# Substitutions in a minibinder against the tail terminator

The starting design is a 94-residue minibinder whose strands lie against the tail terminator protein, shown here as a sequence that may be a single domain.

Target: MTAPADVGPTMEPAIACRAYLTRRLADHGITETDLPVGATEPEGEPKRYVLLNQIDSRRRGPVADYLLRARVFNEDVYECGQHTTLLHAALLGAAQVKVVFPDVGELWVTGTEHQAGPSDLDDPDKPLFGQAVAVFWTVALKPIRKATP

Starting design: SNYLPFIVKKYLVYKGKLYTIYFLFQVDVDAKTVTEVYLSSEDDDLTDDDIETLSYSVELIADNGPNDFELEVTINIKLKGAPVVRYRIILRVN

In silico complex, binder last:
């Protein structure tokens, strides 16, 4: 069942996810300068970064499933693995913590499900180690009304 | 805090049409209560403008320890031109 155009998530899930992952990295002492999270490769010759993109979506009644893929790059293979493990855990943990983005908006992740990875990325033209993980986020769509207690 | 979402499907008749509706709950597991309740519908004919009031109350009806309890959520919907419809929903944690 596809909702009408005016019934969707309160914000774009990929944007919310990038903000969420940036915050979770910061909670572990990894700044945006250390490991930027974005939709496209940073300018210059970046030595470490994360690409987070929405790959697919499917509406299911009051929720929608969004397939989110993180591609993690680093010049160091050990650090790449550490970052990937952290981000994978953060992606899966979104459902157990109410996700609020004061500067971006509010997104209610009602469930998460592992889909793929971690798996190695092989790009012979890139001098970085890479890994990918993918997770489904089930997101509550904008409701008709919030009930009062 | 430790939150746990629930989604419960119900039905509602309004102006001669049967709607499939959903209640979405955010349960605070530590506080053993519901902190948010939302109403959604599969049909875009039912909108916020149809609703006069939508309220809920929560009762802890069983408490067997951390992560093992039951909540009864009573939801009252008053739609314009219709009598109040009441739902009693049991949310089982664990």

All structures and binding outcomes here are computed predictions, not measurements.

Binder strands 3 and 4 form backbone hydrogen bonds along the target's C-terminal stretch, from Ile144 to Thr148. The binder's Pro5, Leu24, Gln26 and Tyr38 gather around target Trp108, while its Tyr22 rests against target Pro62. Binder Glu36 and Asp48 form salt bridges with target Lys98 and Arg145, respectively.

Each variant is built on and compared with the reference, the best design up to that point.

## D44S

Binder Asp44, in a loop, lies against target Pro4. With serine there, the variant ranks about the same, and the reference stays. Ser44 has no lasting target contact, suggesting that the aspartate's contact contributes little.

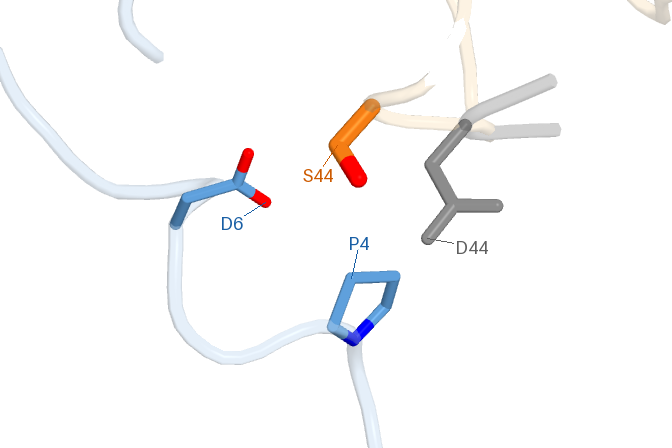
D44S near target Pro4 and Asp6, with the old side chain in gray, the new one in orange and target residues in blue. Each close-up shows one of several predicted models, with close polar atoms joined by dashes; the text counts only contacts that most of the models share.

## L24F, Q26H, E52P and S55T

On binder strand 2, Leu24 contacts target Pro62 and Trp108, and Gln26 also meets Trp108. Glu52 and Ser55 only graze the target's C-terminal stretch. The variant ranks worse and is dropped. It yields no reliable pose, so contacts cannot explain the loss or assign it to one substitution.

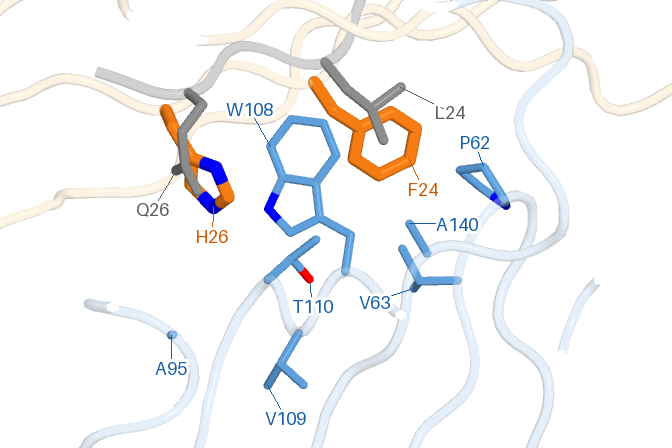
L24F and Q26H, with target Pro62, Trp108 and Thr110.

## S40Y

Ser40, on binder strand 3, sits at the edge of contact with target Pro62, Pro143 and Ile144. Tyrosine ranks far better and becomes part of the reference.

Its ring lies against target Pro62, Leu141, Lys142 and Pro143, and it hydrogen-bonds to the Leu141 backbone. Proline rings make good nonpolar partners for aromatic side chains, and tyrosine probably fills space that serine leaves empty.

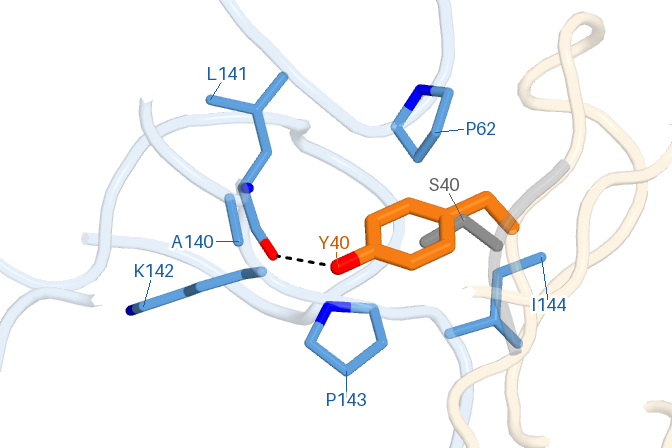
S40Y, with target Pro62 and Ala140 through Ile144.

## S41A

The neighbouring binder residue, Ser41, brushes target Arg59 and Ile144. Alanine leaves the ranking essentially unchanged and is not kept. Its contacts are equally faint, so the serine hydroxyl appears dispensable.

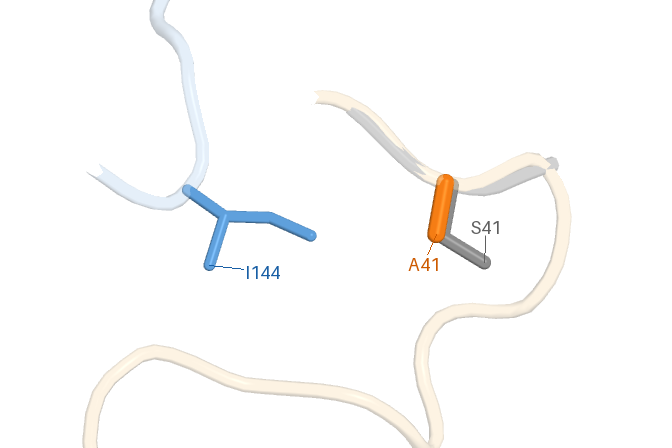
S41A beside target Ile144.

## Y40S and S55T

Binder Tyr40 bridges target Pro62 and the Leu141 to Pro143 loop, while binder Ser55 skims target Ala147 and Thr148. This pair ranks far worse and is discarded.

Ser40 gives up the ring contacts and the hydrogen bond. Thr55 remains marginal, though binder Leu54 loses a hydrogen bond to target Thr148. Given the effect of S40Y alone, its reversal is the likely main cause.

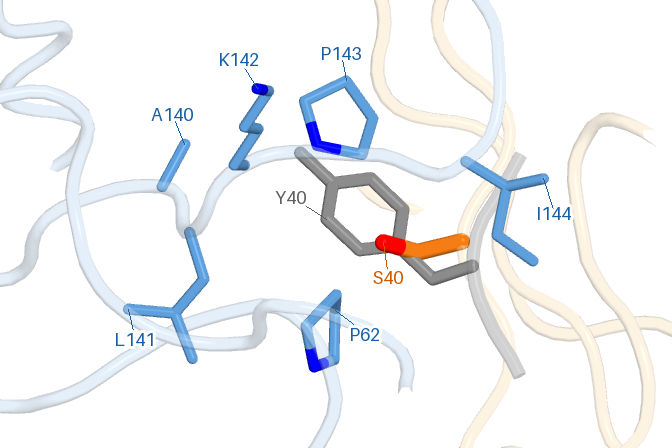
Y40S, with target Pro62, Leu141, Lys142 and Pro143.

## P5N and Y40F

Pro5, on binder strand 1, rests against target Trp108 and Thr110, and binder Tyr40 hydrogen-bonds to target Leu141. The variant ranks far worse, leaving the reference in place.

Asn5 keeps the proline's contacts and adds hydrogen bonds to target Gln96 and Trp108. Phe40 keeps the ring contacts but lacks the hydroxyl for bonding to Leu141. That loss is a plausible cause, although Asn5 may share responsibility.

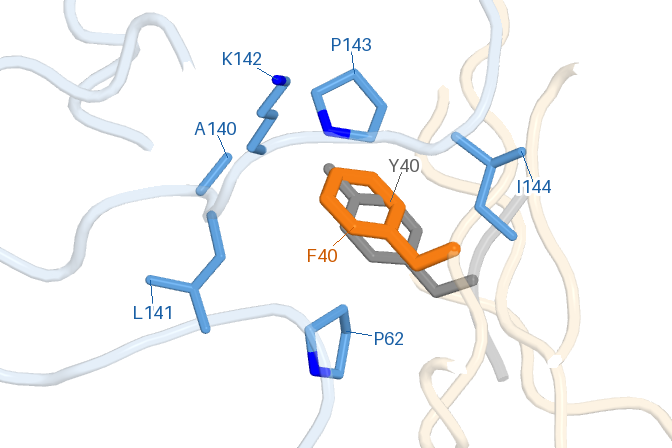
Y40F, with target Pro62, Leu141, Lys142 and Pro143.

## F25Q

Phe25, on binder strand 2, has only a glancing contact with target Trp108. Glutamine ranks about level and is not adopted. It makes no persistent target contact, consistent with a position that matters little to the interface.

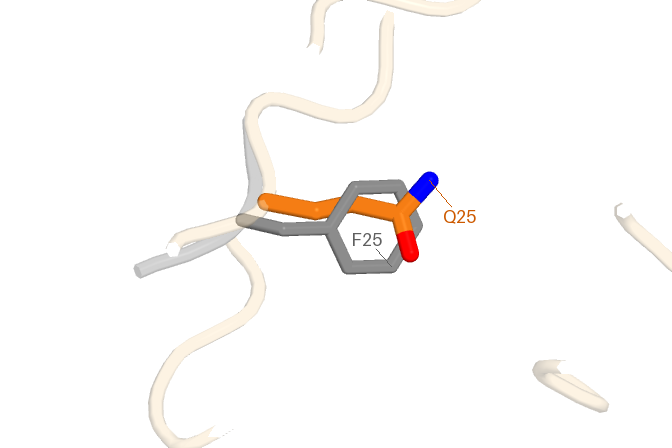
F25Q, with no target residue near enough to draw.

## Y22W and Y56F

Binder Tyr22 covers target Gly61 and Pro62. Tyr56, on binder strand 4, lies along target Ala147 to Pro149 and pairs with the Thr148 backbone. Together the substitutions rank better, and both are carried forward.

The contact partners are unchanged, so they do not explain the gain. Tryptophan may cover the glycine and proline more fully, and position 56 seems not to need a hydroxyl, but neither substitution is tested alone.

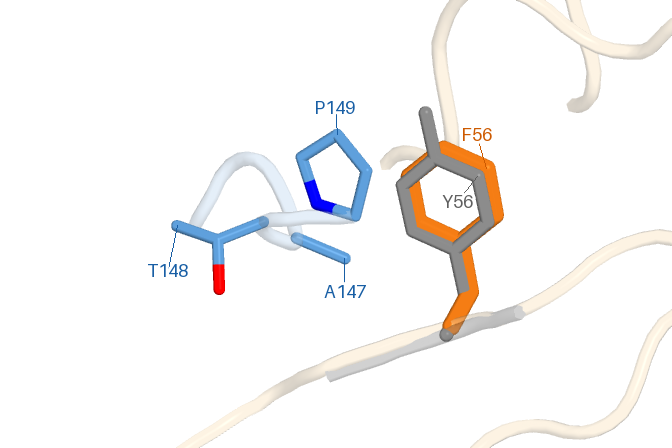
Y56F along target Ala147, Thr148 and Pro149.

## P5A, I7M, Q26H and Y40W

In the reference, binder Pro5 meets target Trp108 and Thr110, and binder Ile7 meets target Pro62 and Val63. Binder Gln26 touches Trp108 and hydrogen-bonds to target Lys98, while binder Tyr40 holds the Leu141 loop. The combination ranks far worse and is set aside.

Ala5 and Met7 retain their partners, but His26 loses the Lys98 bond. Trp40 leaves the Leu141 loop and lies against target Val7, Arg59, Gly61 and Pro62. The larger ring may not fit the tyrosine's site, though its effect is not isolated.

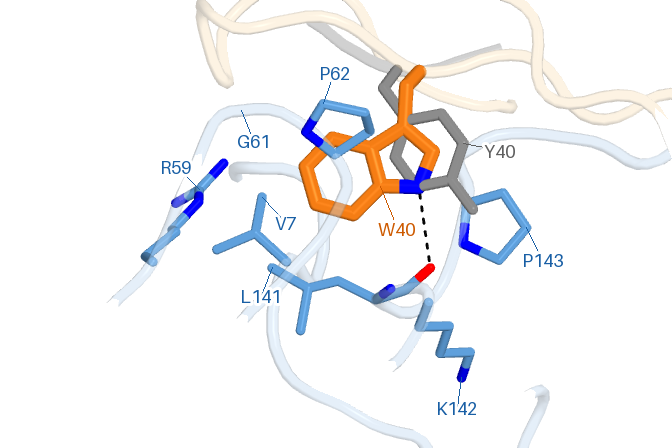
Y40W, with target Val7, Arg59, Gly61, Pro62 and the Leu141 to Pro143 loop.

## Y38I

Tyr38, on binder strand 3, lies against target Pro143 and Lys146. Isoleucine alone ranks far worse, so tyrosine stays. No dependable pose emerges. A shorter, branched side chain presumably cannot replace the flat ring against the proline and the lysine's hydrocarbon stem.

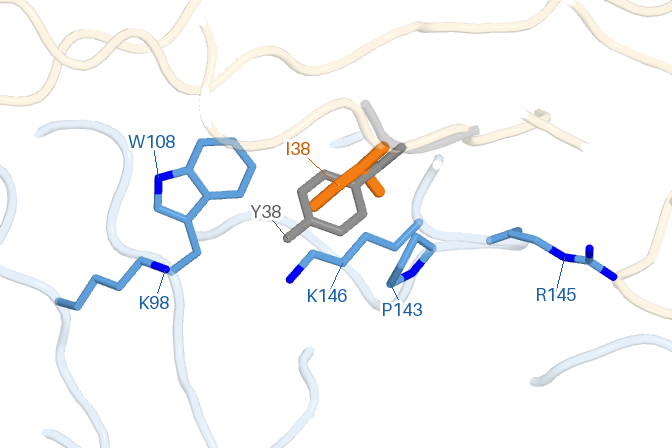
Y38I, with target Trp108, Pro143 and Lys146.

## Y38F and L54R

Binder Tyr38 contacts target Pro143 and Lys146. Binder Leu54 contacts target Arg145 and Ala147, with its backbone bonded to Thr148. The variant ranks far worse and is not kept.

The predicted pose is again uncertain. Arginine would bring positive charge near target Arg145, and phenylalanine removes the hydroxyl at 38. Either could be responsible.

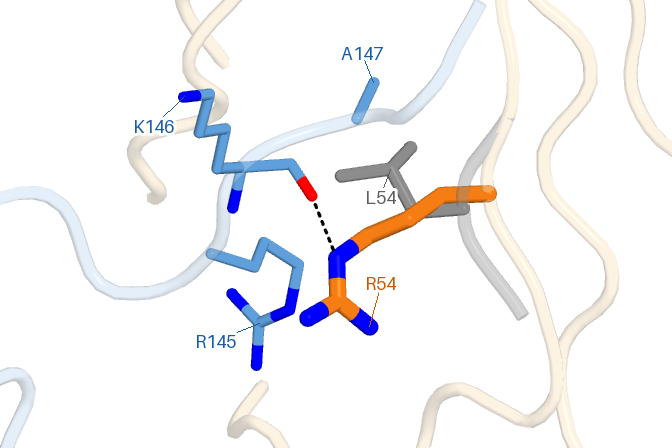
L54R near target Arg145, Lys146 and Ala147.

## P5L, E36D, V37A and L54I

Binder Pro5 touches target Trp108 and Thr110, and binder Glu36 forms salt bridges with target Lys98 and Lys146. Binder Val37 and Leu54 both contact target Ala147. These substitutions rank worse, and the reference holds.

Leu5 and Ile54 keep their partners. The shorter Asp36 reaches only Lys146, Ala37 retains just its backbone bond to Ala147, and binder Gln26 loses its bond to Lys98. Trimming these side chains may loosen the fit.

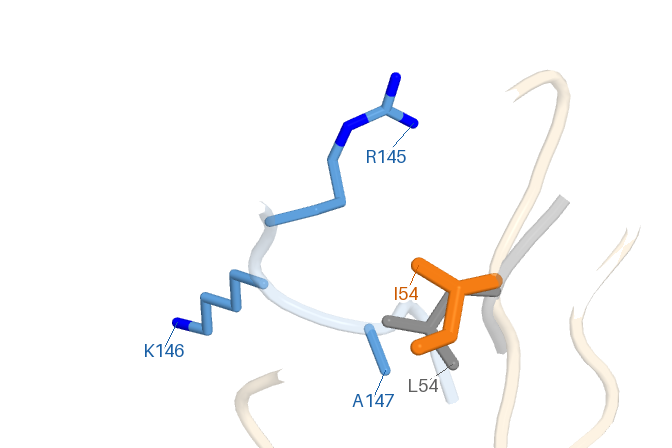
L54I near target Arg145, Lys146 and Ala147.

## Q26Y, E36D, E52Y and F56H

Binder Gln26 and Glu36 both engage target Lys98. Binder Glu52 grazes target Arg145, and binder Phe56 covers target Ala147 to Pro149. The result ranks far worse and is dropped.

Neither Tyr26 nor Asp36 bonds to Lys98, and binder Pro5 and Leu24 lose contact with target Trp108. His56 trades packing against Thr148 for a hydrogen bond to its backbone, while the Tyr52 backbone bonds to Arg145. These new bonds apparently do not offset the losses.

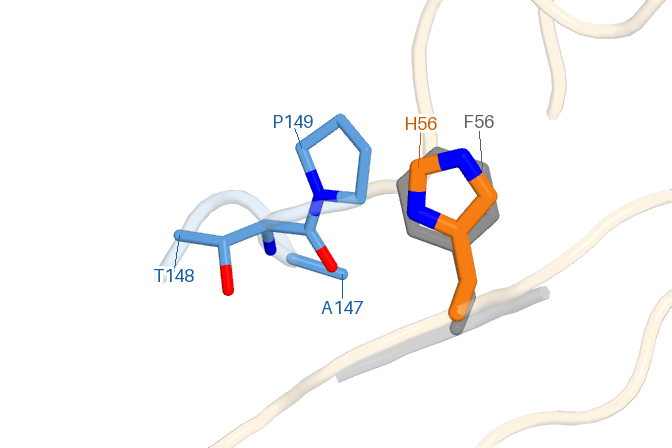
F56H along target Ala147, Thr148 and Pro149.

## P5A, W22Y, Y40S and F56Y

Binder Pro5 sits against target Trp108 and Thr110. Binder Trp22, Tyr40 and Phe56, which contact target Pro62, Pro143 and Pro149 respectively, revert to their starting residues. The variant ranks far worse and is discarded.

Ala5, Tyr22 and Tyr56 keep their partners, but Ser40 scarcely reaches the target, and binder Glu36 loses its salt bridge to target Lys146. Undoing both earlier gains probably accounts for much of the drop.

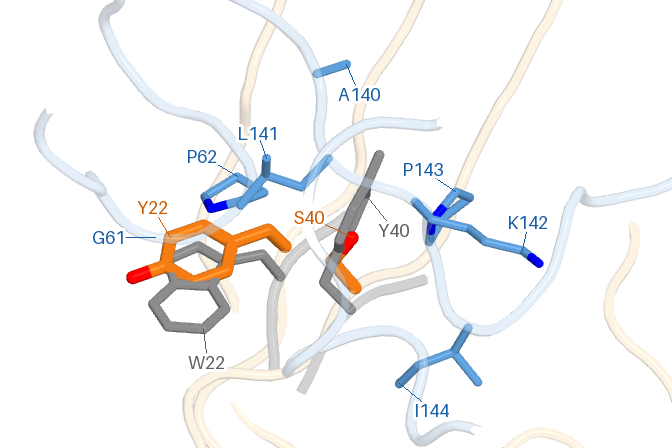
Y40S and W22Y, with target Gly61, Pro62 and Ala140 through Ile144.

## L39Q

Leu39, on binder strand 3, forms backbone hydrogen bonds with target Ile144 and Arg145. Glutamine ranks worse, so leucine remains.

The backbone bonds survive and binder Leu24 gains contact with target Ala140, but binder Leu46 leaves target Ile144. Leu39 may support a nonpolar patch that a polar amide disturbs.

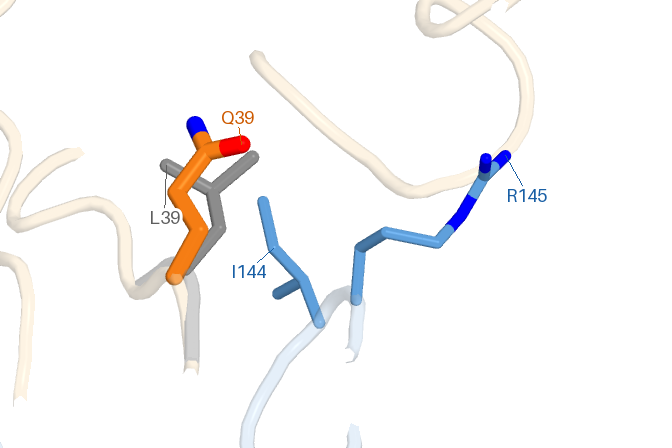
L39Q beside target Ile144 and Arg145.

## S1Y

The binder's N-terminal Ser1 lightly touches target Gln96. Tyrosine makes no real difference to the ranking and is not retained. It too only brushes Gln96, and binder Glu36 loses its salt bridge to target Lys98, suggesting that this bridge is not essential by itself.

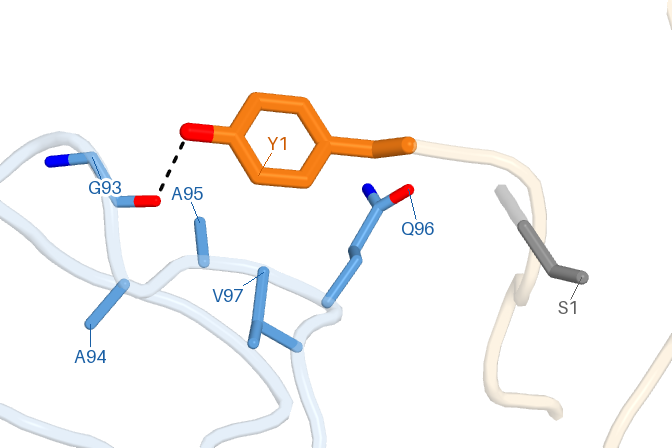
S1Y near target Gly93 through Val97, with the old binder overlaid on the new pose.

## P5S, Q26R, V34T and D44P

Binder Pro5 and Gln26 both touch target Trp108, and Gln26 also bonds to target Lys98. Binder Val34 has no stable target contact, while binder Asp44 lies against target Pro4. This variant ranks better and becomes the reference.

Ser5 retains contact with target Trp108 and Thr110 and hydrogen-bonds to target Gln96. Arg26 bonds to the Gln96 backbone and lies against Trp108 and Lys98, despite sharing the lysine's charge. Binder Tyr3 now meets Gln96 too. Pro44 touches target Ala5, Thr34 stays off the interface, and binder Glu36 loses its salt bridge to target Lys146.

Engaging Gln96 may explain the gain, but no substitution is isolated, and Asn5 also reached Gln96 in a variant that ranked far worse.

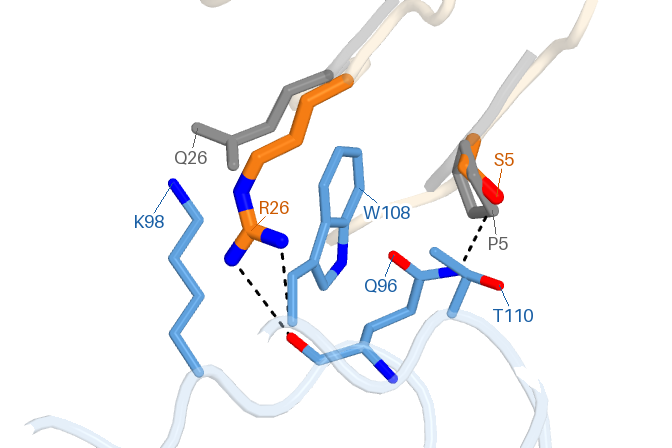
Q26R and P5S, with target Gln96, Lys98, Trp108 and Thr110.

## The resulting design

The best design overall carries P5S, Y22W, Q26R, V34T, S40Y, D44P and Y56F. It ranks far better than the start, and its interface is predicted with confidence.

Final design: SNYLSFIVKKYLVYKGKLYTIWFLFRVDVDAKTTTEVYLYSEDPDLTDDDIETLSFSVELIADNGPNDFELEVTINIKLKGAPVVRYRIILRVN

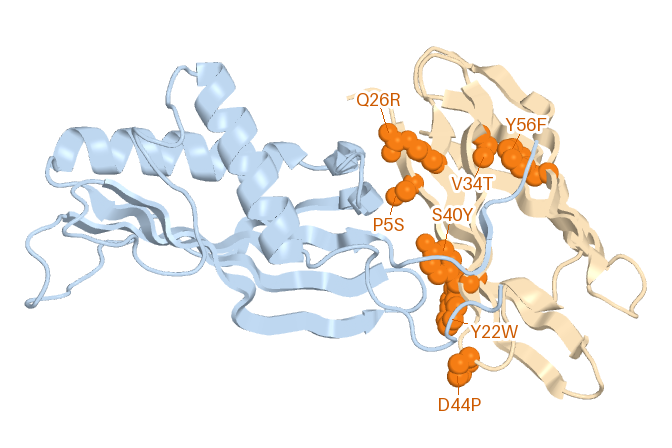
The whole final complex, with the target in pale blue, the binder in pale orange and side chains that differ from the start as orange spheres.

## What this target wants

The predictions favor a binder that pairs its backbone with target Ile144 to Thr148, through positions 37, 39, 54 and 56, and sets aromatic rings against nearby prolines. The clearest preferences are tyrosine at binder position 40, between target Pro62 and Pro143 and bonded to the Leu141 backbone, and tyrosine at 38, against target Pro143 and Lys146. Leucine is favored over glutamine at 39.

With support only from combined substitutions, the predictions also favor binder Trp22 over target Gly61 and Pro62, binder Phe56 beside target Pro149, and binder Ser5 and Arg26 linking target Trp108 with Gln96. Binder Glu36 and Asp48 supply negative charge to target Lys98 and Arg145 in the final model. Binder positions 1, 25, 41 and 44 appear tolerant.

The predictions argue against replacing either key tyrosine, even with another aromatic residue, though those aromatic swaps came with other changes. More tentatively, they disfavor shortening binder Glu36 or Val37, or placing arginine at 54 beside target Arg145.